Reading the interface of a minibinder for a bacterial mRNA interferase

The starting design is a helical minibinder of 92 residues that lays its third helix across a bacterial mRNA interferase, with its second and fourth helices on the flanks. All structures and binding effects here are model predictions, and experiments might show something different.

Target: MKRGEVWWADLGPYRLREQTGRRPVVIWQSDTLTQVLQSVLVIPLTANRQRANLAGTAVVASSPDGLPEDSVALAFQLRAIPKSALQTKIRSLSEDELAELELATDEALGRVEPEKASE

Starting binder: SMTAEELREELIKKLKEAIKLLEKIDKKQAKAMKKILERAKKAKTGEEVFEVYKVTRLTSKLYMSSNPDNAELIKKAWAAINVFMEKVKASR

In silico complex, binder last:
Amino acid sequence: MKRGEVWWADLGPYRLREQTGRRPVVIWQSDTLTQVLQSVLVIPLTANRQRANLAGTAVVASSPDGLPEDSVALAFQLRAIPKSALQTKIRSLSEDELAELELATDEALGRVEPEKASE
Amino acid sequence: SMTAEELREELIKKLKEAIKLLEKIDKKQAKAMKKILERAKKAKTGEEVFEVYKVTRLTSKLYMSSNPDNAELIKKAWAAINVFMEKVKASR
Repeated sequence: MKRGEVWWADLGPYRLREQTGRRPVVIWQSDTLTQVLQSVLVIPLTANRQRANLAGTAVVASSPDGLPEDSVALAFQLRAIPKSALQTKIRSLSEDELAELELATDEALGRVEPEKASE
Repeated sequence: SMTAEELREELIKKLKEAIKLLEKIDKKQAKAMKKILERAKKAKTGEEVFEVYKVTRLTSKLYMSSNPDNAELIKKAWAAINVFMEKVKASR
């Protein structure tokens, strides 16, 4: 389990009907903490491509042997899950995808400010 | 890899393209993007250019999420900027 790996995860009934079942997630926790904690911070993916218009998001590409559809990582939904919820590794993010998710994370955490349209 | 000046000139080019589209549909947002363009013209280092790119990315996404009717038009202009700057960041 390493930072930047995409996994199938069982999110269980947490938030009930909206977040139950098997979902792809990105591991977004330092490898040092992952070695010593029983939980792992993850960013969930959605196949809803319209969510890519939101700040705090990054696209994660589909591939024949990976994600079935292009997906959107929702950095503002960063959450902790038990390590036991991680089921199957899909792949690691590419360098470009990592860079985009770092930018999305900065946006979700308020590390960048927008240019305001008003005076 | 691209130099800071090459990055700056490409970012300026893409900002001008986005501003032209916005002038036709949302002059207030076009004014915000013009402020970003002026920051890009003043940027001297690769790090300064990258900071302008971060502001551009966030500002554009906030606009797209708040204005879904205009999102597809702006998304096309922004996608070219985003892909280009991604590769530059990764090469640092």

At the center, binder R57 pairs with target E100 and E107, while binder K61 hydrogen-bonds to target A52 and T57. Helices 2 and 3 hold the target loop from V112 to S118, and helix 4 lies by target D96 and A99. Each mutant is made from, and compared with, the best design so far, called the working design.

The first mutant is V55R/E86M. Binder V55, on helix 3, rests against target E115, and E86, on helix 4, sits near the like-charged target D96. The pair is worth a look, because it is predicted to improve binding. R55 forms a salt bridge with target E115 and hydrogen-bonds to the backbone of E113 and P114, while M86 packs against target D96 and E100. Added attraction and relieved repulsion could both contribute. Both swaps are kept.

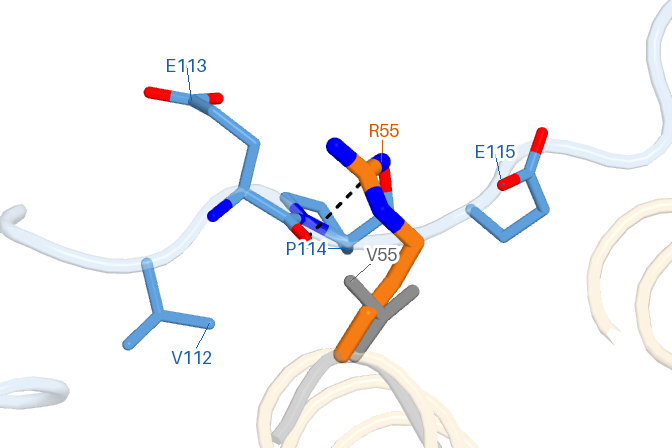
V55R beside target V112 to E115, with the old side chain gray, the new one orange and target residues blue. Throughout, dashed lines are the polar contacts of just the one model drawn; the text counts only contacts that most of the models share.

In R39K/D69E/N82R, helix 2's R39 starts out paired with target E115; on helix 4, D69 has no steady contact and N82 hydrogen-bonds to target E100. Modeling suggests that the binder retains about the same affinity. K39 preserves its salt bridge, E69 stays free, and R82 pairs with target E100. An added charge pair evidently guarantees no gain, and the working design stands.

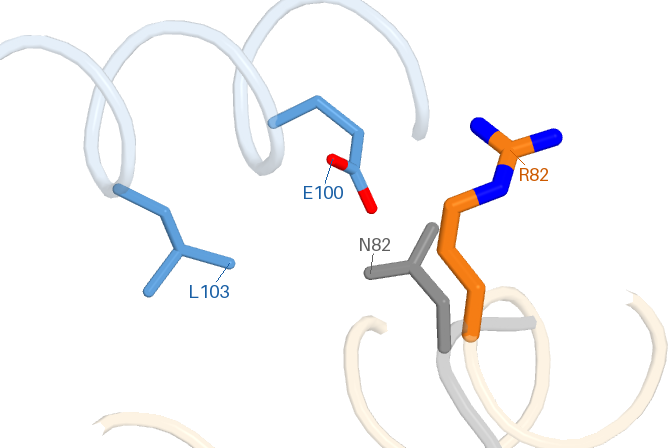
N82R with target E100 and L103.

K28D/N82R repeats the swap facing target E100 and changes K28, which lies against target A117 from helix 2. It would seem that this leaves predicted affinity higher. R82 again pairs with target E100, D28 only grazes A117, and binder A32 gains contact with target K116. Since N82R brings no net gain in the previous mutant, K28D may matter, but neither is tested alone. Both are carried forward.

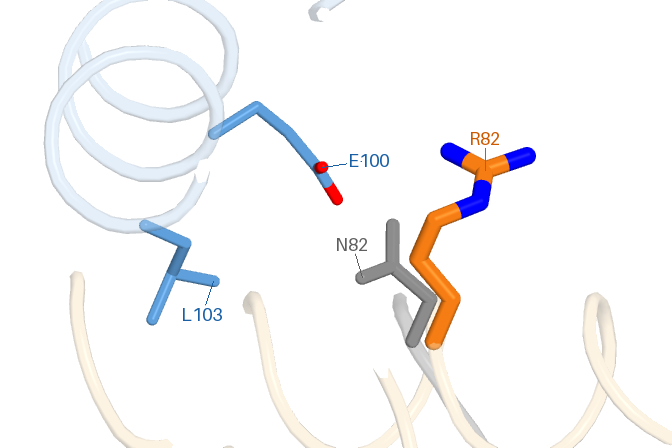
N82R near target E100 and L103.

I36V/R57A shortens two side chains. I36 touches target E115, while R57 bridges target E100 and E107, lies along L103 and hydrogen-bonds to the T57 backbone. Benchmarked against the working design, the mutant ranks lower for predicted binding. V36 still reaches target E115, but A57 makes none of arginine's polar contacts, which is the likelier cause. Neither swap is kept.

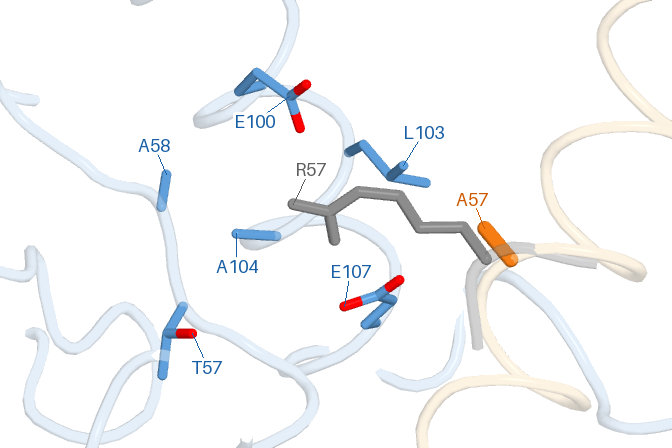
R57A among target T57, A58, E100, L103, A104 and E107.

R57L/R82M puts hydrophobic residues in place of both arginines that pair with target E100. It merits a look because it greatly impairs modeled binding. L57 only brushes target L103 and E107, M82 has no steady partner, and binder K61 loses its hydrogen bonds to target A52 and T57. Nonpolar side chains probably leave this acidic patch uncompensated, and the mutant is dropped.

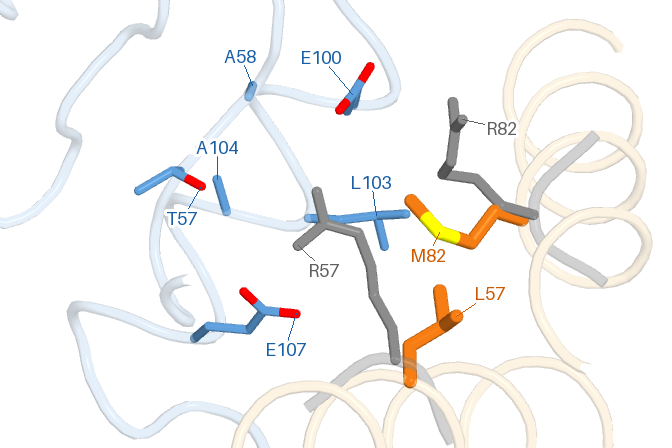
R57L/R82M with target T57, E100, L103 and E107.

Next is K61T/A71T. K61 donates hydrogen bonds to target A52 and T57 and lies across L54 and A55; A71, on helix 4, skims target N53. Modeling suggests a large loss of affinity, so the swaps are set aside. T61 keeps the packing without the hydrogen bonds, and T71 makes no lasting contact. Threonine is probably too short to reach the backbone oxygens that lysine finds.

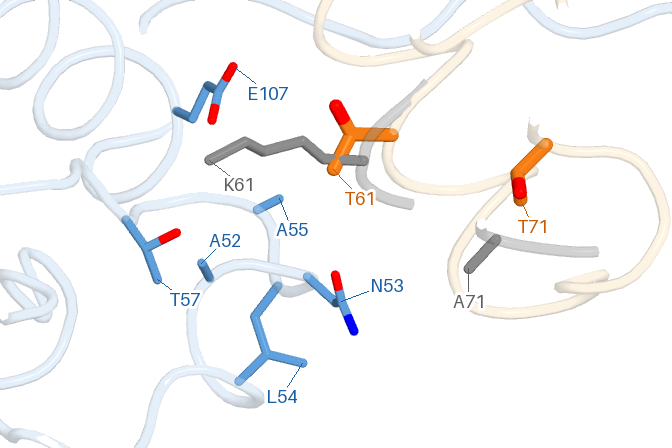
K61T/A71T with target A52 to A55, T57 and E107.

T3S/K24G/K89R changes two residues with no steady target contact, T3 near the binder's N terminus and K24 on helix 1, along with helix 4's K89, which touches target A99. Predicted affinity appears to end up higher. R89 touches the same alanine, and a few packing contacts lapse elsewhere, including that of binder R82 with target E100. The contacts do not explain the gain. All three swaps join the working design.

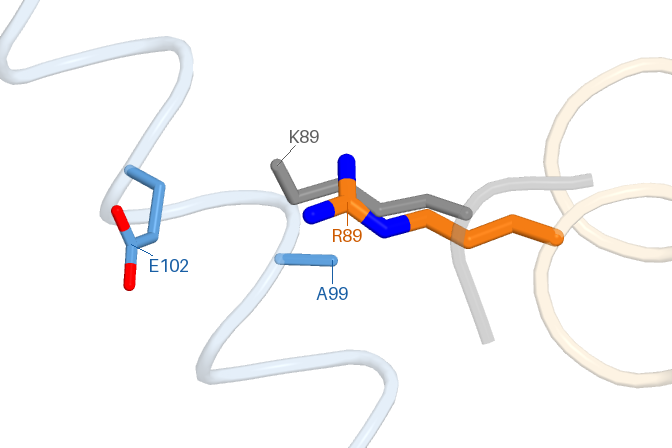
K89R beside target A99 and E102.

K54F/T59Y brings two aromatic rings to helix 3, where K54 lies on target L103 and pairs with D106, and T59 hydrogen-bonds to the backbone of target E115. Against the working design, it ranks far lower for predicted binding and is discarded. The model cannot place this binder with confidence, so there are no new contacts to read. Lost polar bonds and added bulk are both plausible causes.

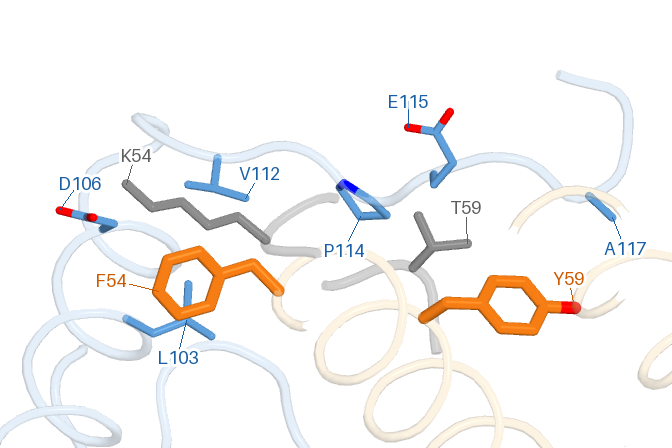
K54F/T59Y with target L103, D106, V112, P114, E115 and A117.

M86E/R89K restores two starting residues on helix 4, where M86 touches target D96 and R89 touches target A99. The reversal deserves attention, because it is predicted to impair binding severely. E86 again puts a negative charge near target D96, and K89 makes only glancing contact. Repulsion would fit both this result and the first mutant, though position 86 never changes alone. M86 and R89 stay.

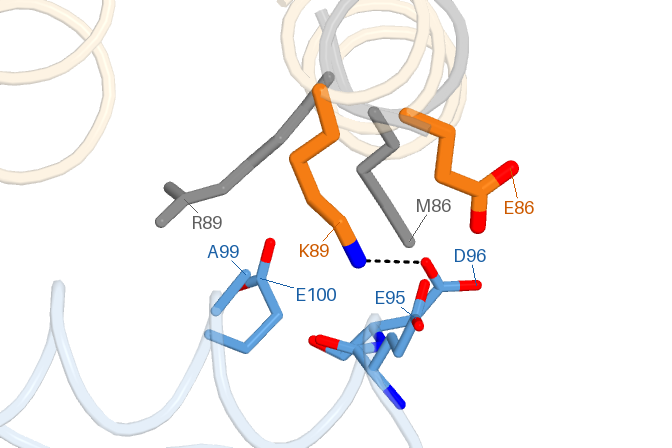
M86E/R89K with target E95, D96, A99 and E100.

In R39L/L58F, R39 begins in a salt bridge with target E115, and L58 nestles among target E107, V112, E113 and P114. Modeling suggests that affinity stays about level. L39 gives up the bridge, while F58 keeps leucine's neighbors and also reaches target A55. Either both swaps are tolerated or their effects cancel. The working design is unchanged.

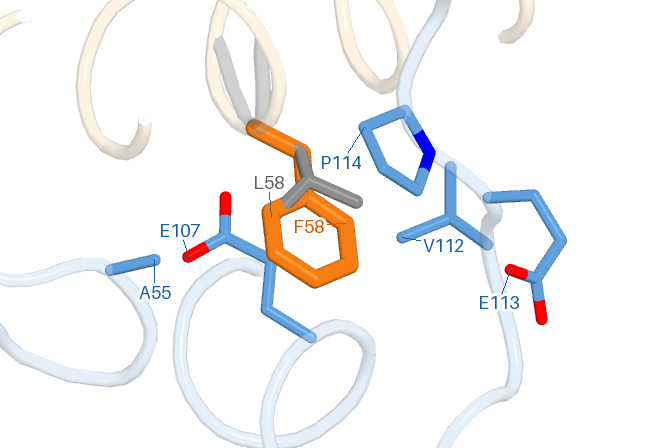
L58F among target A55, E107 and V112 to P114.

R57N/L62F/R89K alters the arginine between target E100 and E107, a helix 3 leucine on target P114, and the arginine on target A99. It would seem to leave computed affinity much lower, and it is not adopted. N57 touches target L103 and hydrogen-bonds to E107, F62 adds contact with target K116, and K89 stays on A99. A neutral amide is probably a poor substitute for the salt bridges of R57.

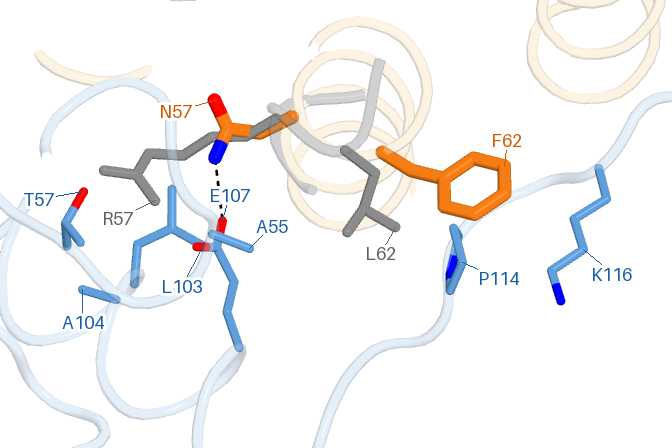
R57N/L62F with target T57, L103, E107, P114 and K116.

R57T/L58Q changes neighbors in the middle of helix 3, one paired with target E100 and E107, the other packed against E107 and the V112 to P114 stretch. Measured against the working design in the model, it ranks far lower for binding and is left behind. No reliable bound arrangement emerges. Removing a charged anchor and the hydrophobic contact beside it may leave too little to seat the helix.

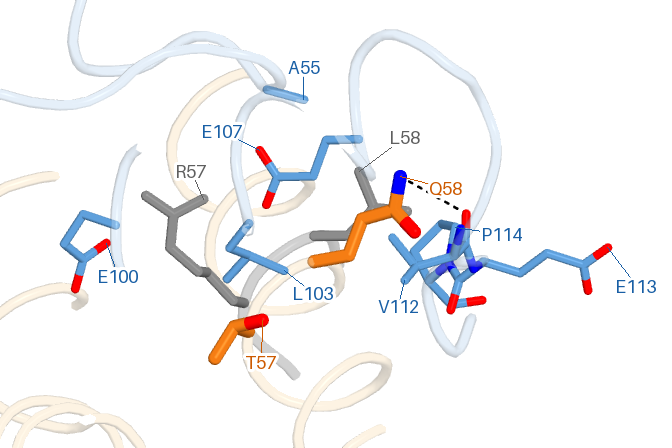
R57T/L58Q with target A55, E100, L103, E107 and V112 to P114.

In R55T/N67H, R55 starts out holding target E115 and the backbone of E113 and P114, while N67, in a binder loop, has no steady partner. This mutant is instructive because it sharply weakens predicted binding. T55 scarcely reaches the target loop, and H67 remains free. The loss probably reflects the missing length and charge of arginine, so R55 and N67 remain.

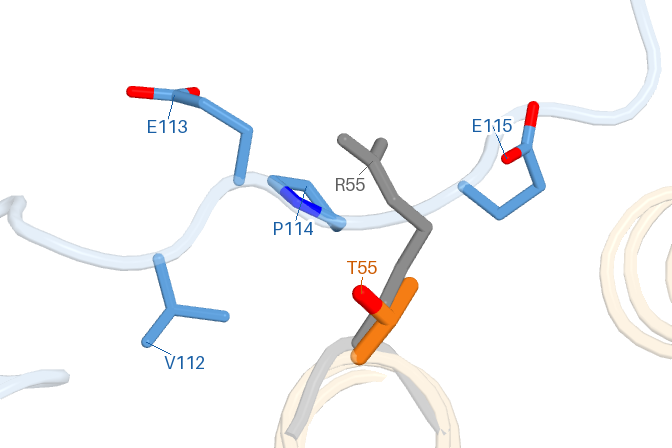
R55T beside target V112 to E115.

I36H/Y53S replaces I36, which leans on target E115, and helix 3's Y53, now in only light contact with target E100 and L103. Modeling suggests that the binder loses a great deal of affinity, and the swaps are dropped. H36 hardly meets E115, and S53 loses touch with the target. Such modest contacts explain the size of the loss poorly; the old residues may also support the binder's own fold.

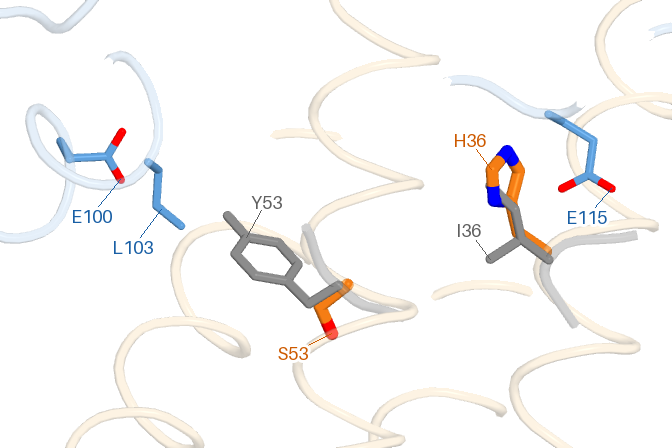
I36H/Y53S with target E100, L103 and E115.

D28V/K61N changes D28, now resting on target A117, and the lysine that bonds to target A52 and T57. Expected affinity would seem to fall steeply, and neither swap is retained. V28 grazes target A117, and N61 keeps only a contact with target A55. As with threonine, a shorter, neutral residue at 61 loses the hydrogen bonds, which suggests that reach and charge matter here.

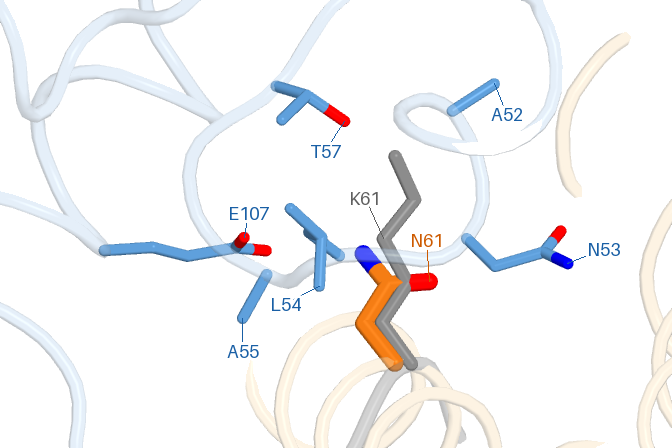
K61N with target A52 to A55, T57 and E107.

D28T/F50L swaps the same aspartate on target A117 and a helix 3 phenylalanine on target L103. Compared with the working design, it ranks lower for predicted binding and is passed over. T28 makes only faint contact, and L50 no longer holds L103. Thinner packing at either site could account for the decline.

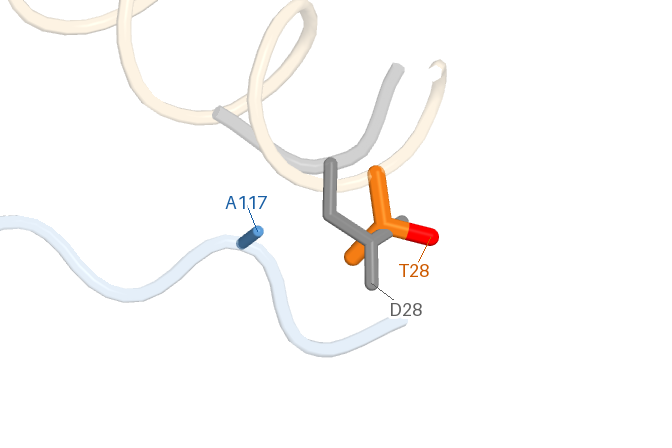
D28T beside target A117.

D28T/R55P combines that swap by target A117 with replacement of the arginine that grips target E113 to E115. It is worth examining because it badly impairs modeled binding, leaving no trustworthy placement of the binder. Proline cannot supply arginine's bonds and tends to disrupt helices, so it may also distort helix 3. The working design stands.

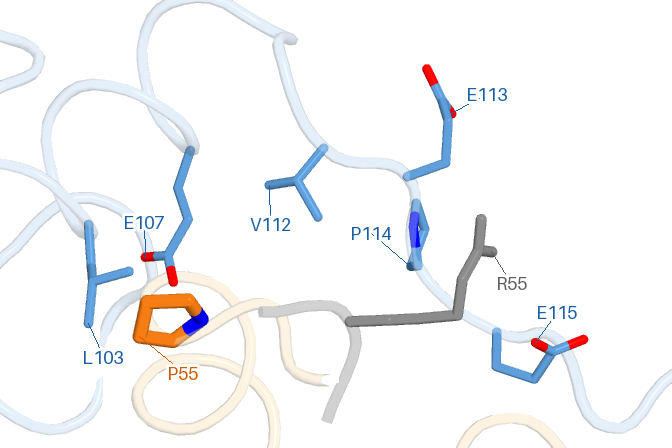
R55P, laid onto the earlier design's pose, with target L103, E107 and V112 to E115.

F50L/R55T/R89K changes residues that contact target L103, the E113 to E115 stretch and A99, respectively. Modeling suggests a large drop in affinity, and the mutant is not kept. L50 and K89 have no steady contact, and T55 touches target E115 without a salt bridge or backbone bonds. The result agrees with the other replacements of R55, though all three swaps may contribute.

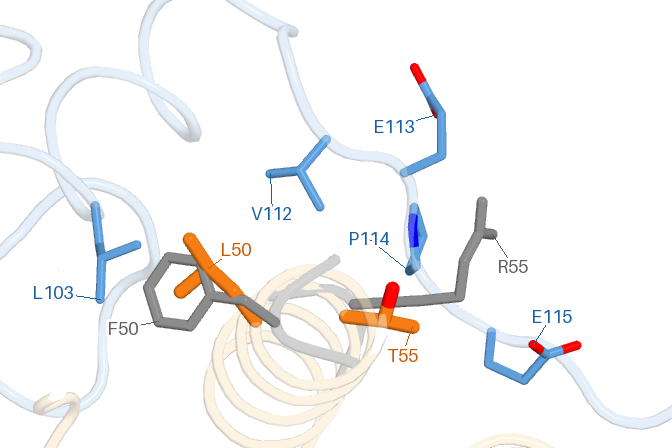
F50L/R55T with target L103 and V112 to E115.

The best design overall carries T3S/K24G/K28D/V55R/N82R/E86M/K89R. It is predicted to bind far better than the starting design, and its interface is modeled with confidence.

Final binder: SMSAEELREELIKKLKEAIKLLEGIDKDQAKAMKKILERAKKAKTGEEVFEVYKRTRLTSKLYMSSNPDNAELIKKAWAAIRVFMMKVRASR

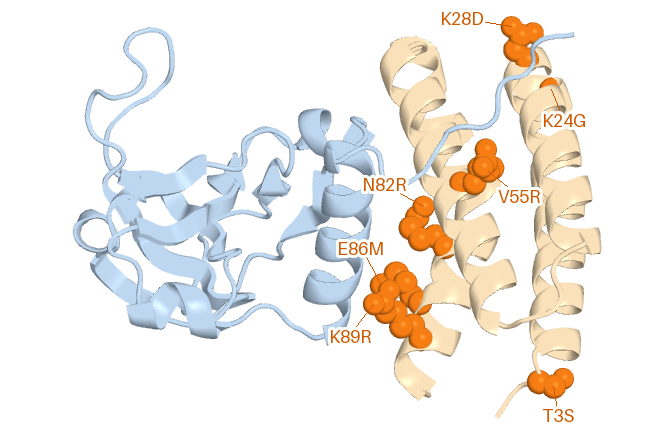
The final complex, with the target pale blue, the binder pale orange and side chains that differ from the start as orange spheres.

The predictions favor a binder that meets this acidic surface with long, positive side chains, chiefly from helix 3. Binder R57 spans target E100 and E107, R55 holds target E115 and the nearby backbone, and K61 reaches target A52 and T57. Every mutant that replaces one of these three fares worse, although each carries other swaps too. Binder K54 adds a salt bridge to target D106.

Around those anchors, the models favor hydrophobic packing: binder F50 on target L103, I36 against target E115, and leucine or phenylalanine at 58 by target P114. They also favor keeping Y53 and the small hydrogen-bonding T59, with neutral M86 facing target D96 and R89 beside target A99. Binder position 39 looks more forgiving. The things to avoid, on these predictions, are short or uncharged residues at 55, 57 and 61, an acid facing target D96, aromatic rings at 54 and 59 together, and proline within helix 3.